Sequence changes in a minibinder against a sulfite reductase flavoprotein

The binder covered a patch of helix and adjoining loops on the sulfite reductase [NADPH] flavoprotein alpha-component from Pseudoalteromonas. This surface was rich in acidic side chains, with a methionine, a tyrosine and a leucine among them. All structures were computed, and the effect of each mutation was inferred from the predicted interface, not measured.

Target sequence: MKNLSIIVGSQMGSAEYVAEQIQEALVEHDIHATVHEHPVLSEIKDNAWLICTSTHGAGELPDNIQSFASDLAEVAQLTHLTYAVIGLGDSSYDQFNQAAKELDQHLASKGAVKLVDRLEVDAQSEELPEDIALAWLPQLLAKL

Starting binder, 75 residues: SYLEEKVRPRAEFVGRKQAKEAREGGETLAERLENDGEYASELYGELWSYAKTPKLMEIALEVLEEVVKEDEARQ

Backbone model:
Amino acid sequence: MKNLSIIVGSQMGSAEYVAEQIQEALVEHDIHATVHEHPVLSEIKDNAWLICTSTHGAGELPDNIQSFASDLAEVAQLTHLTYAVIGLGDSSYDQFNQAAKELDQHLASKGAVKLVDRLEVDAQSEELPEDIALAWLPQLLAKL
Amino acid sequence: SYLEEKVRPRAEFVGRKQAKEAREGGETLAERLENDGEYASELYGELWSYAKTPKLMEIALEVLEEVVKEDEARQ
């Protein structure tokens, strides 16, 4: 059985809903996922992460993940870490998926190993964000 | 429709999460929505960003209204 920490950046709850849909689907694949809706870096023990975050304001992180990101900036290296990122955004805005993009780049800059390319979920899509994420999930599963 | 069936649980999840957070701050969701226009605008915007059609947004708002009523009735 594999363990995964799903780290949520969510202003009003939509990204958290997506994360919970993924967590539920992962049970069927013998993966134990812990959803961190108020992530605290020092409390996250898993070495495989799924970041699931929206972008708030003019390209900012949602409020609930800002201190996690601040703490992450102080870490010298994350070479033991594997990760993937799901970004929820809206391509009608200039700062499309900026929060997810910045976290992805930050993790990579500290030596974390990206398992799959970042998924960019677009509110302009006619598909529901959770359906897009679940359709993408087999790509991540192939690398876990 | 499929989209109509899926928008309801998402709206309910968001509404219940917001009601829980408002209560942790000492208020009902209705009070928070009434007293903080910027907060209300953000919540409705989040629902709209994934509902996007008037029909789906109407469903999301019906669900949010139900959550608000349930939250106000709590003891």

The binder met the target mainly through its first and third helices. Each design was made from, and compared with, the best sequence so far, called the parent. All mutations were in the binder.

Design 1. Lys17Asn was predicted to weaken binding. The lysine had lain against target Gly13 and Glu16 and formed salt bridges with Glu16 and Glu37, whereas asparagine kept only a hydrogen bond to Glu16. New hydrogen bonds elsewhere apparently did not make up for the lost reach and positive charge.

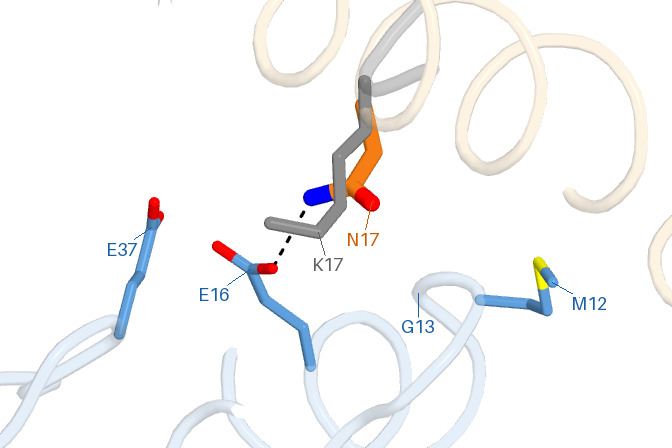
Lys17Asn near target Gly13, Glu16 and Glu37, with the old side chain in gray, the new in orange and target residues in blue. Here and below, any dashes link polar atoms that lie close in one sampled model; the description keeps to bonds found in a majority of the models.

Design 2. Glu46Arg greatly weakened predicted binding. The glutamate had packed against target Met12 and Ser14, hydrogen-bonding to the backbone of Gly13 and Ser14 and to the Ser14 side chain. With arginine, the binder could not be placed reliably. A carboxylate can accept hydrogen bonds from backbone amides, a role that the longer, positive arginine probably could not fill.

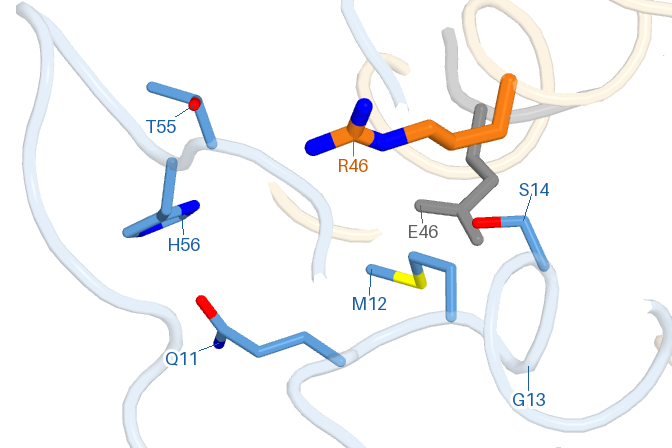
Glu46Arg with target Met12, Gly13, Ser14 and His56.

Design 3. Gln18Gly was predicted to weaken binding substantially. Glutamine had rested on target Met12 and hydrogen-bonded to its backbone. Glycine made no lasting contact, and binder Lys17 and Glu46 each lost some of theirs. Glycine's tendency to destabilize helices may have added to the cost.

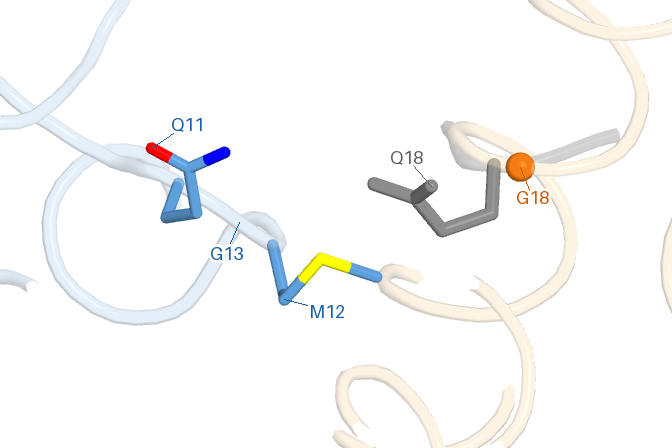
Gln18Gly with target Gln11, Met12 and Gly13.

Design 4. With Lys52Tyr, predicted binding weakened. This loop residue exchanged a hydrogen bond to the backbone of target Ala123 for packing and a backbone hydrogen bond at Glu126, while binder Leu43 lost contact with target Met12. A flexible, positive side chain may have suited this acidic loop better than a ring.

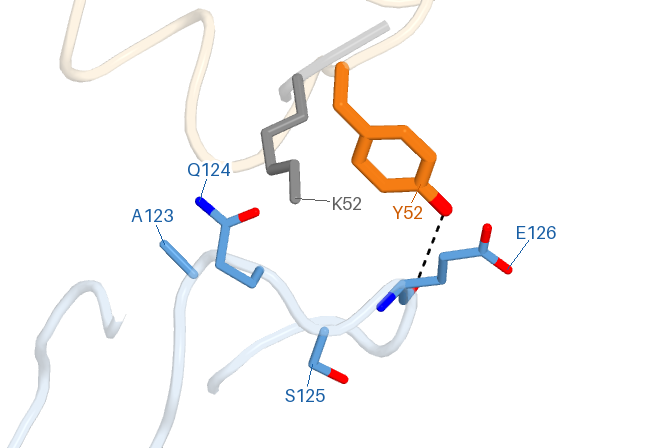
Lys52Tyr with target Ala123, Ser125 and Glu126.

Design 5. Leu3Glu left predicted binding essentially unchanged. Leucine had touched target Leu128, and glutamate found no stable partner, suggesting that this contact near the binder's N-terminus contributed little. The parent was retained.

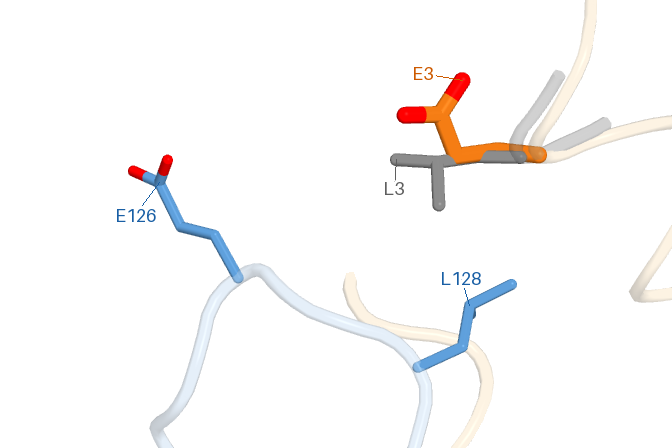
Leu3Glu with target Glu126 and Leu128.

Design 6. Phe13Tyr + Val14Tyr was predicted to weaken binding severely. The phenylalanine had covered target Glu16, Tyr17 and Glu20, and the valine had sat on target Gly13. The mutant had no dependable bound arrangement. A large ring may have crowded the close approach to the glycine, but the two mutations could not be separated.

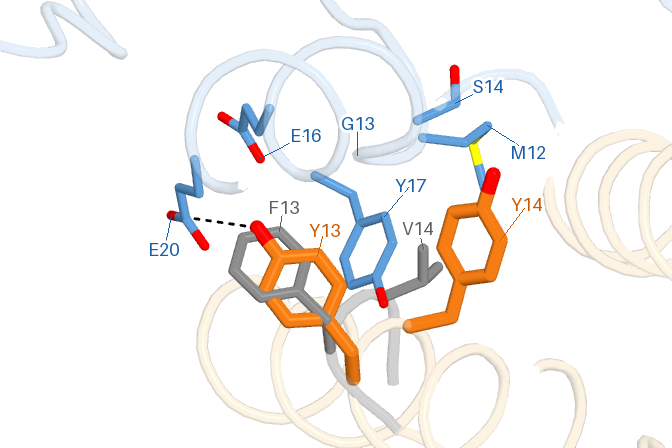
Phe13Tyr + Val14Tyr with target Gly13, Ser14, Glu16, Tyr17 and Glu20.

Design 7. Tyr50Phe weakened predicted binding. Both rings, on the third helix, only grazed target Ser14 and Leu128. The hydroxyl appeared to matter, although the contacts did not show why.

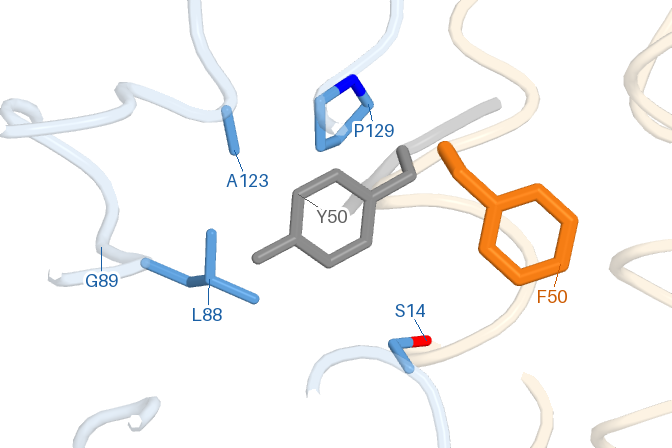
Tyr50Phe with target Ser14, Ala123 and Pro129.

Design 8. For Lys6Ala + Val14Tyr, the prediction was much weaker binding. Alanine scarcely reached target Leu128, on which lysine had packed. The tyrosine touched target Gly13 and Ser14, but binder Gln18 lost its packing on Met12 and binder Glu46 its bond to the Ser14 backbone. This was consistent with a bulky ring displacing its neighbours, though the loss of lysine may also have contributed.

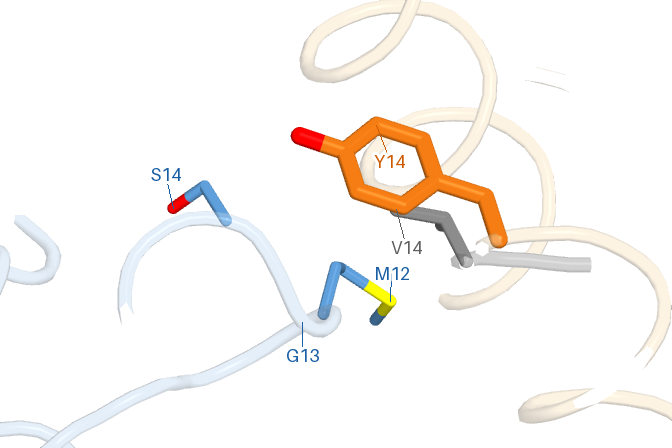
Val14Tyr with target Met12, Gly13 and Ser14.

Design 9. Phe13Tyr + Leu43Ser was predicted to weaken binding markedly. Tyrosine preserved the phenylalanine's packing and added a hydrogen bond to target Glu20. Serine, on the third helix, hardly touched target Met12, which leucine had covered. Lost hydrophobic cover was a plausible cause, but neither mutation was tested alone.

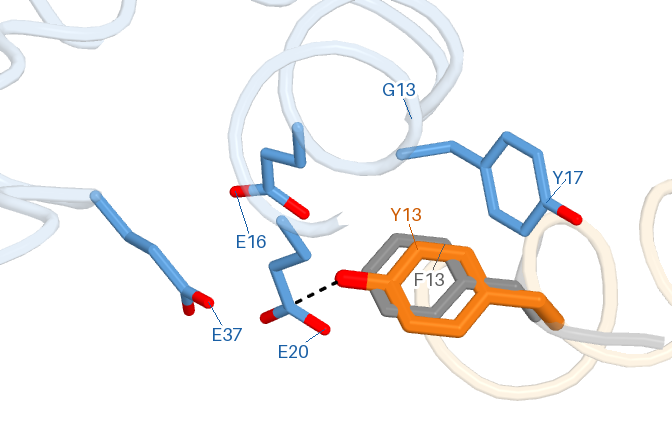
Phe13Tyr with target Glu16, Tyr17 and Glu20.

Design 10. Leu3Phe + Lys52Gln led to weaker predicted binding. Phenylalanine did not maintain the contact with target Leu128, and glutamine lost the hydrogen bond to the backbone of target Ala123. Designs 4 and 5 made the lysine the likelier source of the loss, without establishing it.

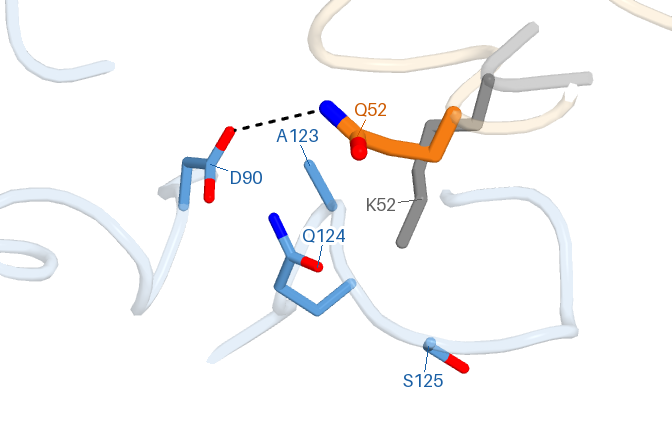
Lys52Gln with target Asp90, Ala123 and Ser125.

Design 11. Leu43Ile was predicted to weaken binding considerably. Isoleucine made only glancing contact with target Met12, and binder Glu46 no longer packed on target Ser14. Since the two isomers are similarly hydrophobic, shape probably mattered: isoleucine branches nearer the backbone and, like serine, failed to cover the methionine.

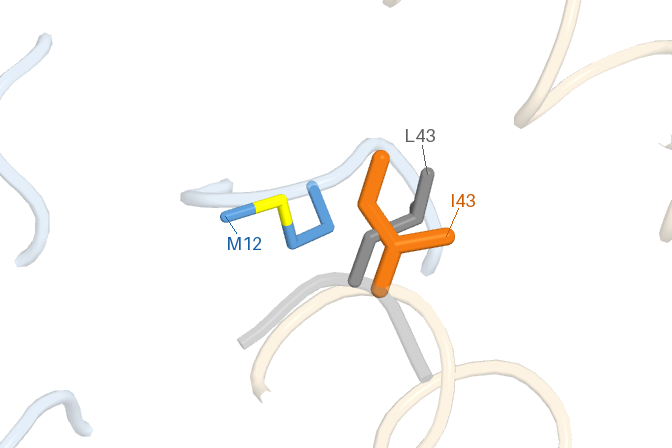
Leu43Ile with target Met12.

Design 12. Ser49Asp was predicted to strengthen binding. The serine, on the third helix, had only brushed target Ala123. Aspartate lay near target Asp90, a pairing of like charges that would ordinarily be unfavorable, so the contacts did not explain the gain. This design became the parent.

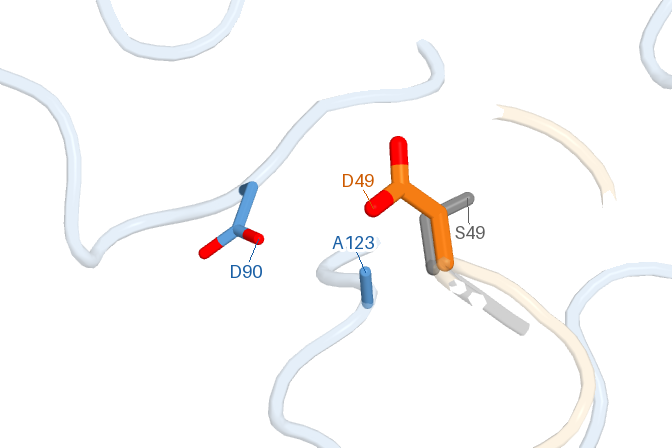
Ser49Asp with target Asp90 and Ala123.

Design 13. Val14Ile + Arg74Ser had no appreciable effect on predicted binding. Isoleucine sat on target Gly13 as valine had, and position 74, on the fourth helix, did not engage the target with either residue. Binder Tyr2 lost its packing on target Asp131, and binder Asp49 no longer lay near target Asp90. Neither mutation was kept.

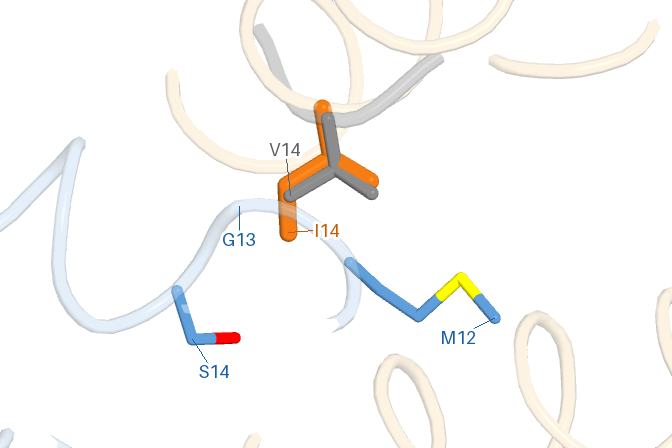
Val14Ile, from the double mutant, with target Met12, Gly13 and Ser14.

Design 14. Val14Ile alone also left predicted binding about the same. The contact with target Gly13 persisted, suggesting room for an extra carbon but no benefit from it. The parent was unchanged.

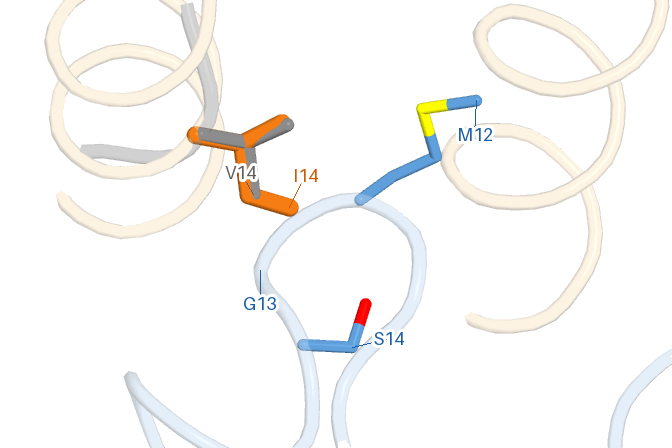
Val14Ile with target Met12, Gly13 and Ser14.

Design 15. Phe13His + Glu46Ser sharply weakened predicted binding. Histidine hydrogen-bonded to target Glu20 but packed only on Tyr17. Serine still touched target Met12 but made none of the glutamate's hydrogen bonds to the Met12–Ser14 segment. Binder Arg10 also lost its salt bridge to target Glu130, while binder Tyr50 gained a hydrogen bond there. The missing carboxylate was a likely cause, in line with design 2, though the smaller ring may have shared the blame.

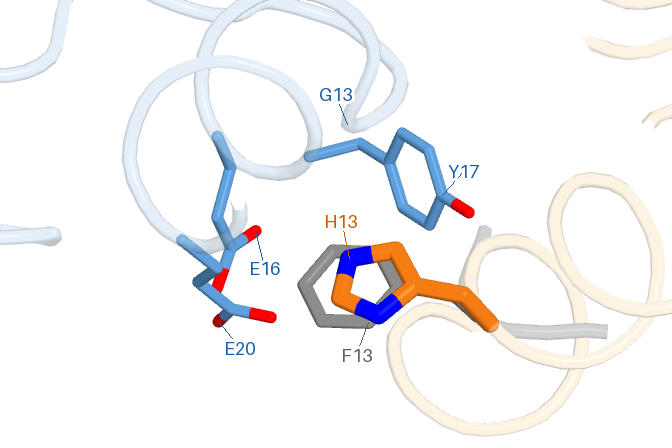
Phe13His with target Glu16, Tyr17 and Glu20.

Design 16. Lys6Asn was predicted to weaken binding. Both residues packed on target Leu128, so the contacts offered no clear explanation. The positive charge may have been useful near target Glu130 and Asp131.

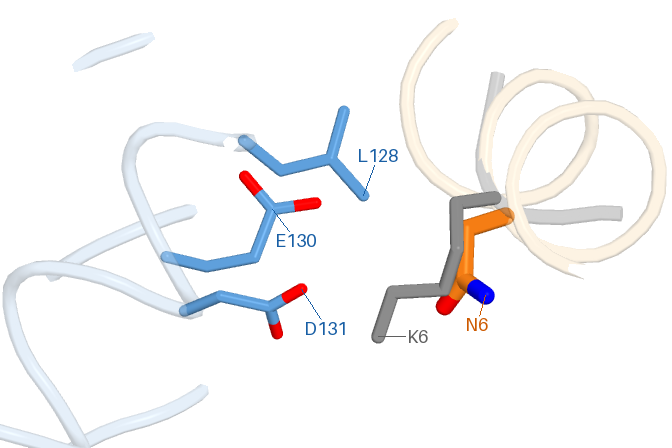
Lys6Asn with target Leu128, Glu130 and Asp131.

Design 17. Arg10Phe + Tyr39Phe was predicted to strengthen binding greatly. Arginine had packed on target Tyr17 and formed a salt bridge with Glu130. Phenylalanine packed on both Tyr17 and Ser14, and binder Lys6 took over the salt bridge. Position 39 stayed on target Met12, which binder Lys17 now also touched, although it lost its bridge to Glu37. Better nonpolar packing at both sites may have explained the gain, but neither mutation could be credited alone. Both were kept.

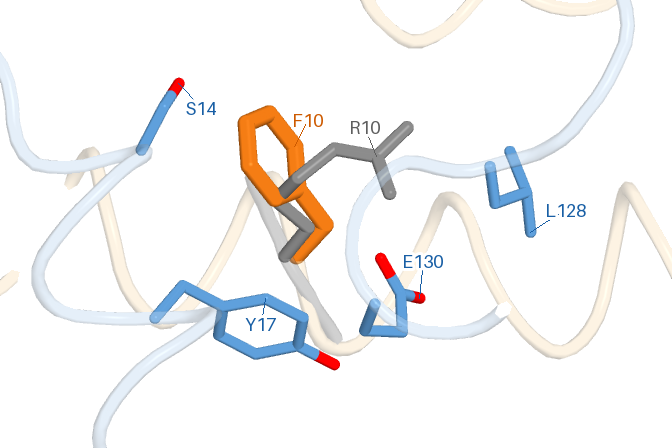
Arg10Phe with target Ser14, Tyr17, Leu128 and Glu130.

Design 17 was the best overall, carrying Arg10Phe + Tyr39Phe + Ser49Asp. Its interface was modelled with confidence, and its predicted binding was much stronger than that of the starting binder.

Final sequence: SYLEEKVRPFAEFVGRKQAKEAREGGETLAERLENDGEFASELYGELWDYAKTPKLMEIALEVLEEVVKEDEARQ

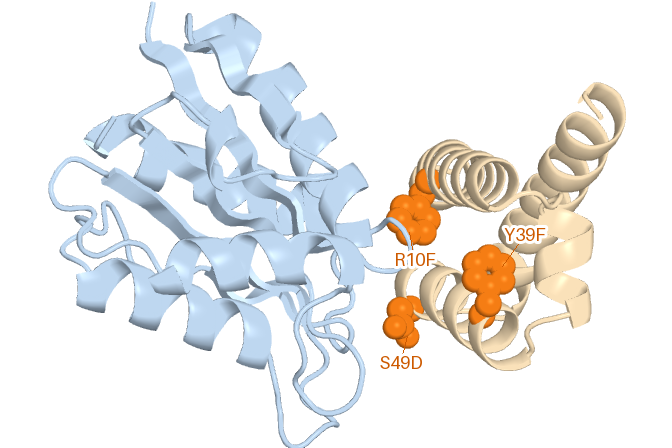
The final complex, with the target in pale blue, the binder in pale orange and the side chains that differ from the start as orange spheres.

The predictions favored a binder built around the target's Met12–Ser14 segment. Binder Glu46 supplied a carboxylate for hydrogen bonds there, Gln18 bonded to the Met12 backbone, and position 43 needed the shape of leucine. Valine or isoleucine suited position 14, against target Gly13. The best design placed Phe10 and Phe13 on target Tyr17 and Phe39 on Met12, although none of these positions was varied alone.

Around this core, the predictions favored lysines at binder positions 6, 17 and 52, facing acidic parts of the target, along with Tyr50, which finally hydrogen-bonded to target Glu130. Charge matching was not a complete guide, since Asp49 was favored despite lying near target Asp90. Positions 3 and 74 appeared to matter little. The changes to avoid were replacing Glu46, removing the Gln18 side chain, altering Leu43, exchanging those lysines for neutral residues and, probably, placing a large ring at position 14.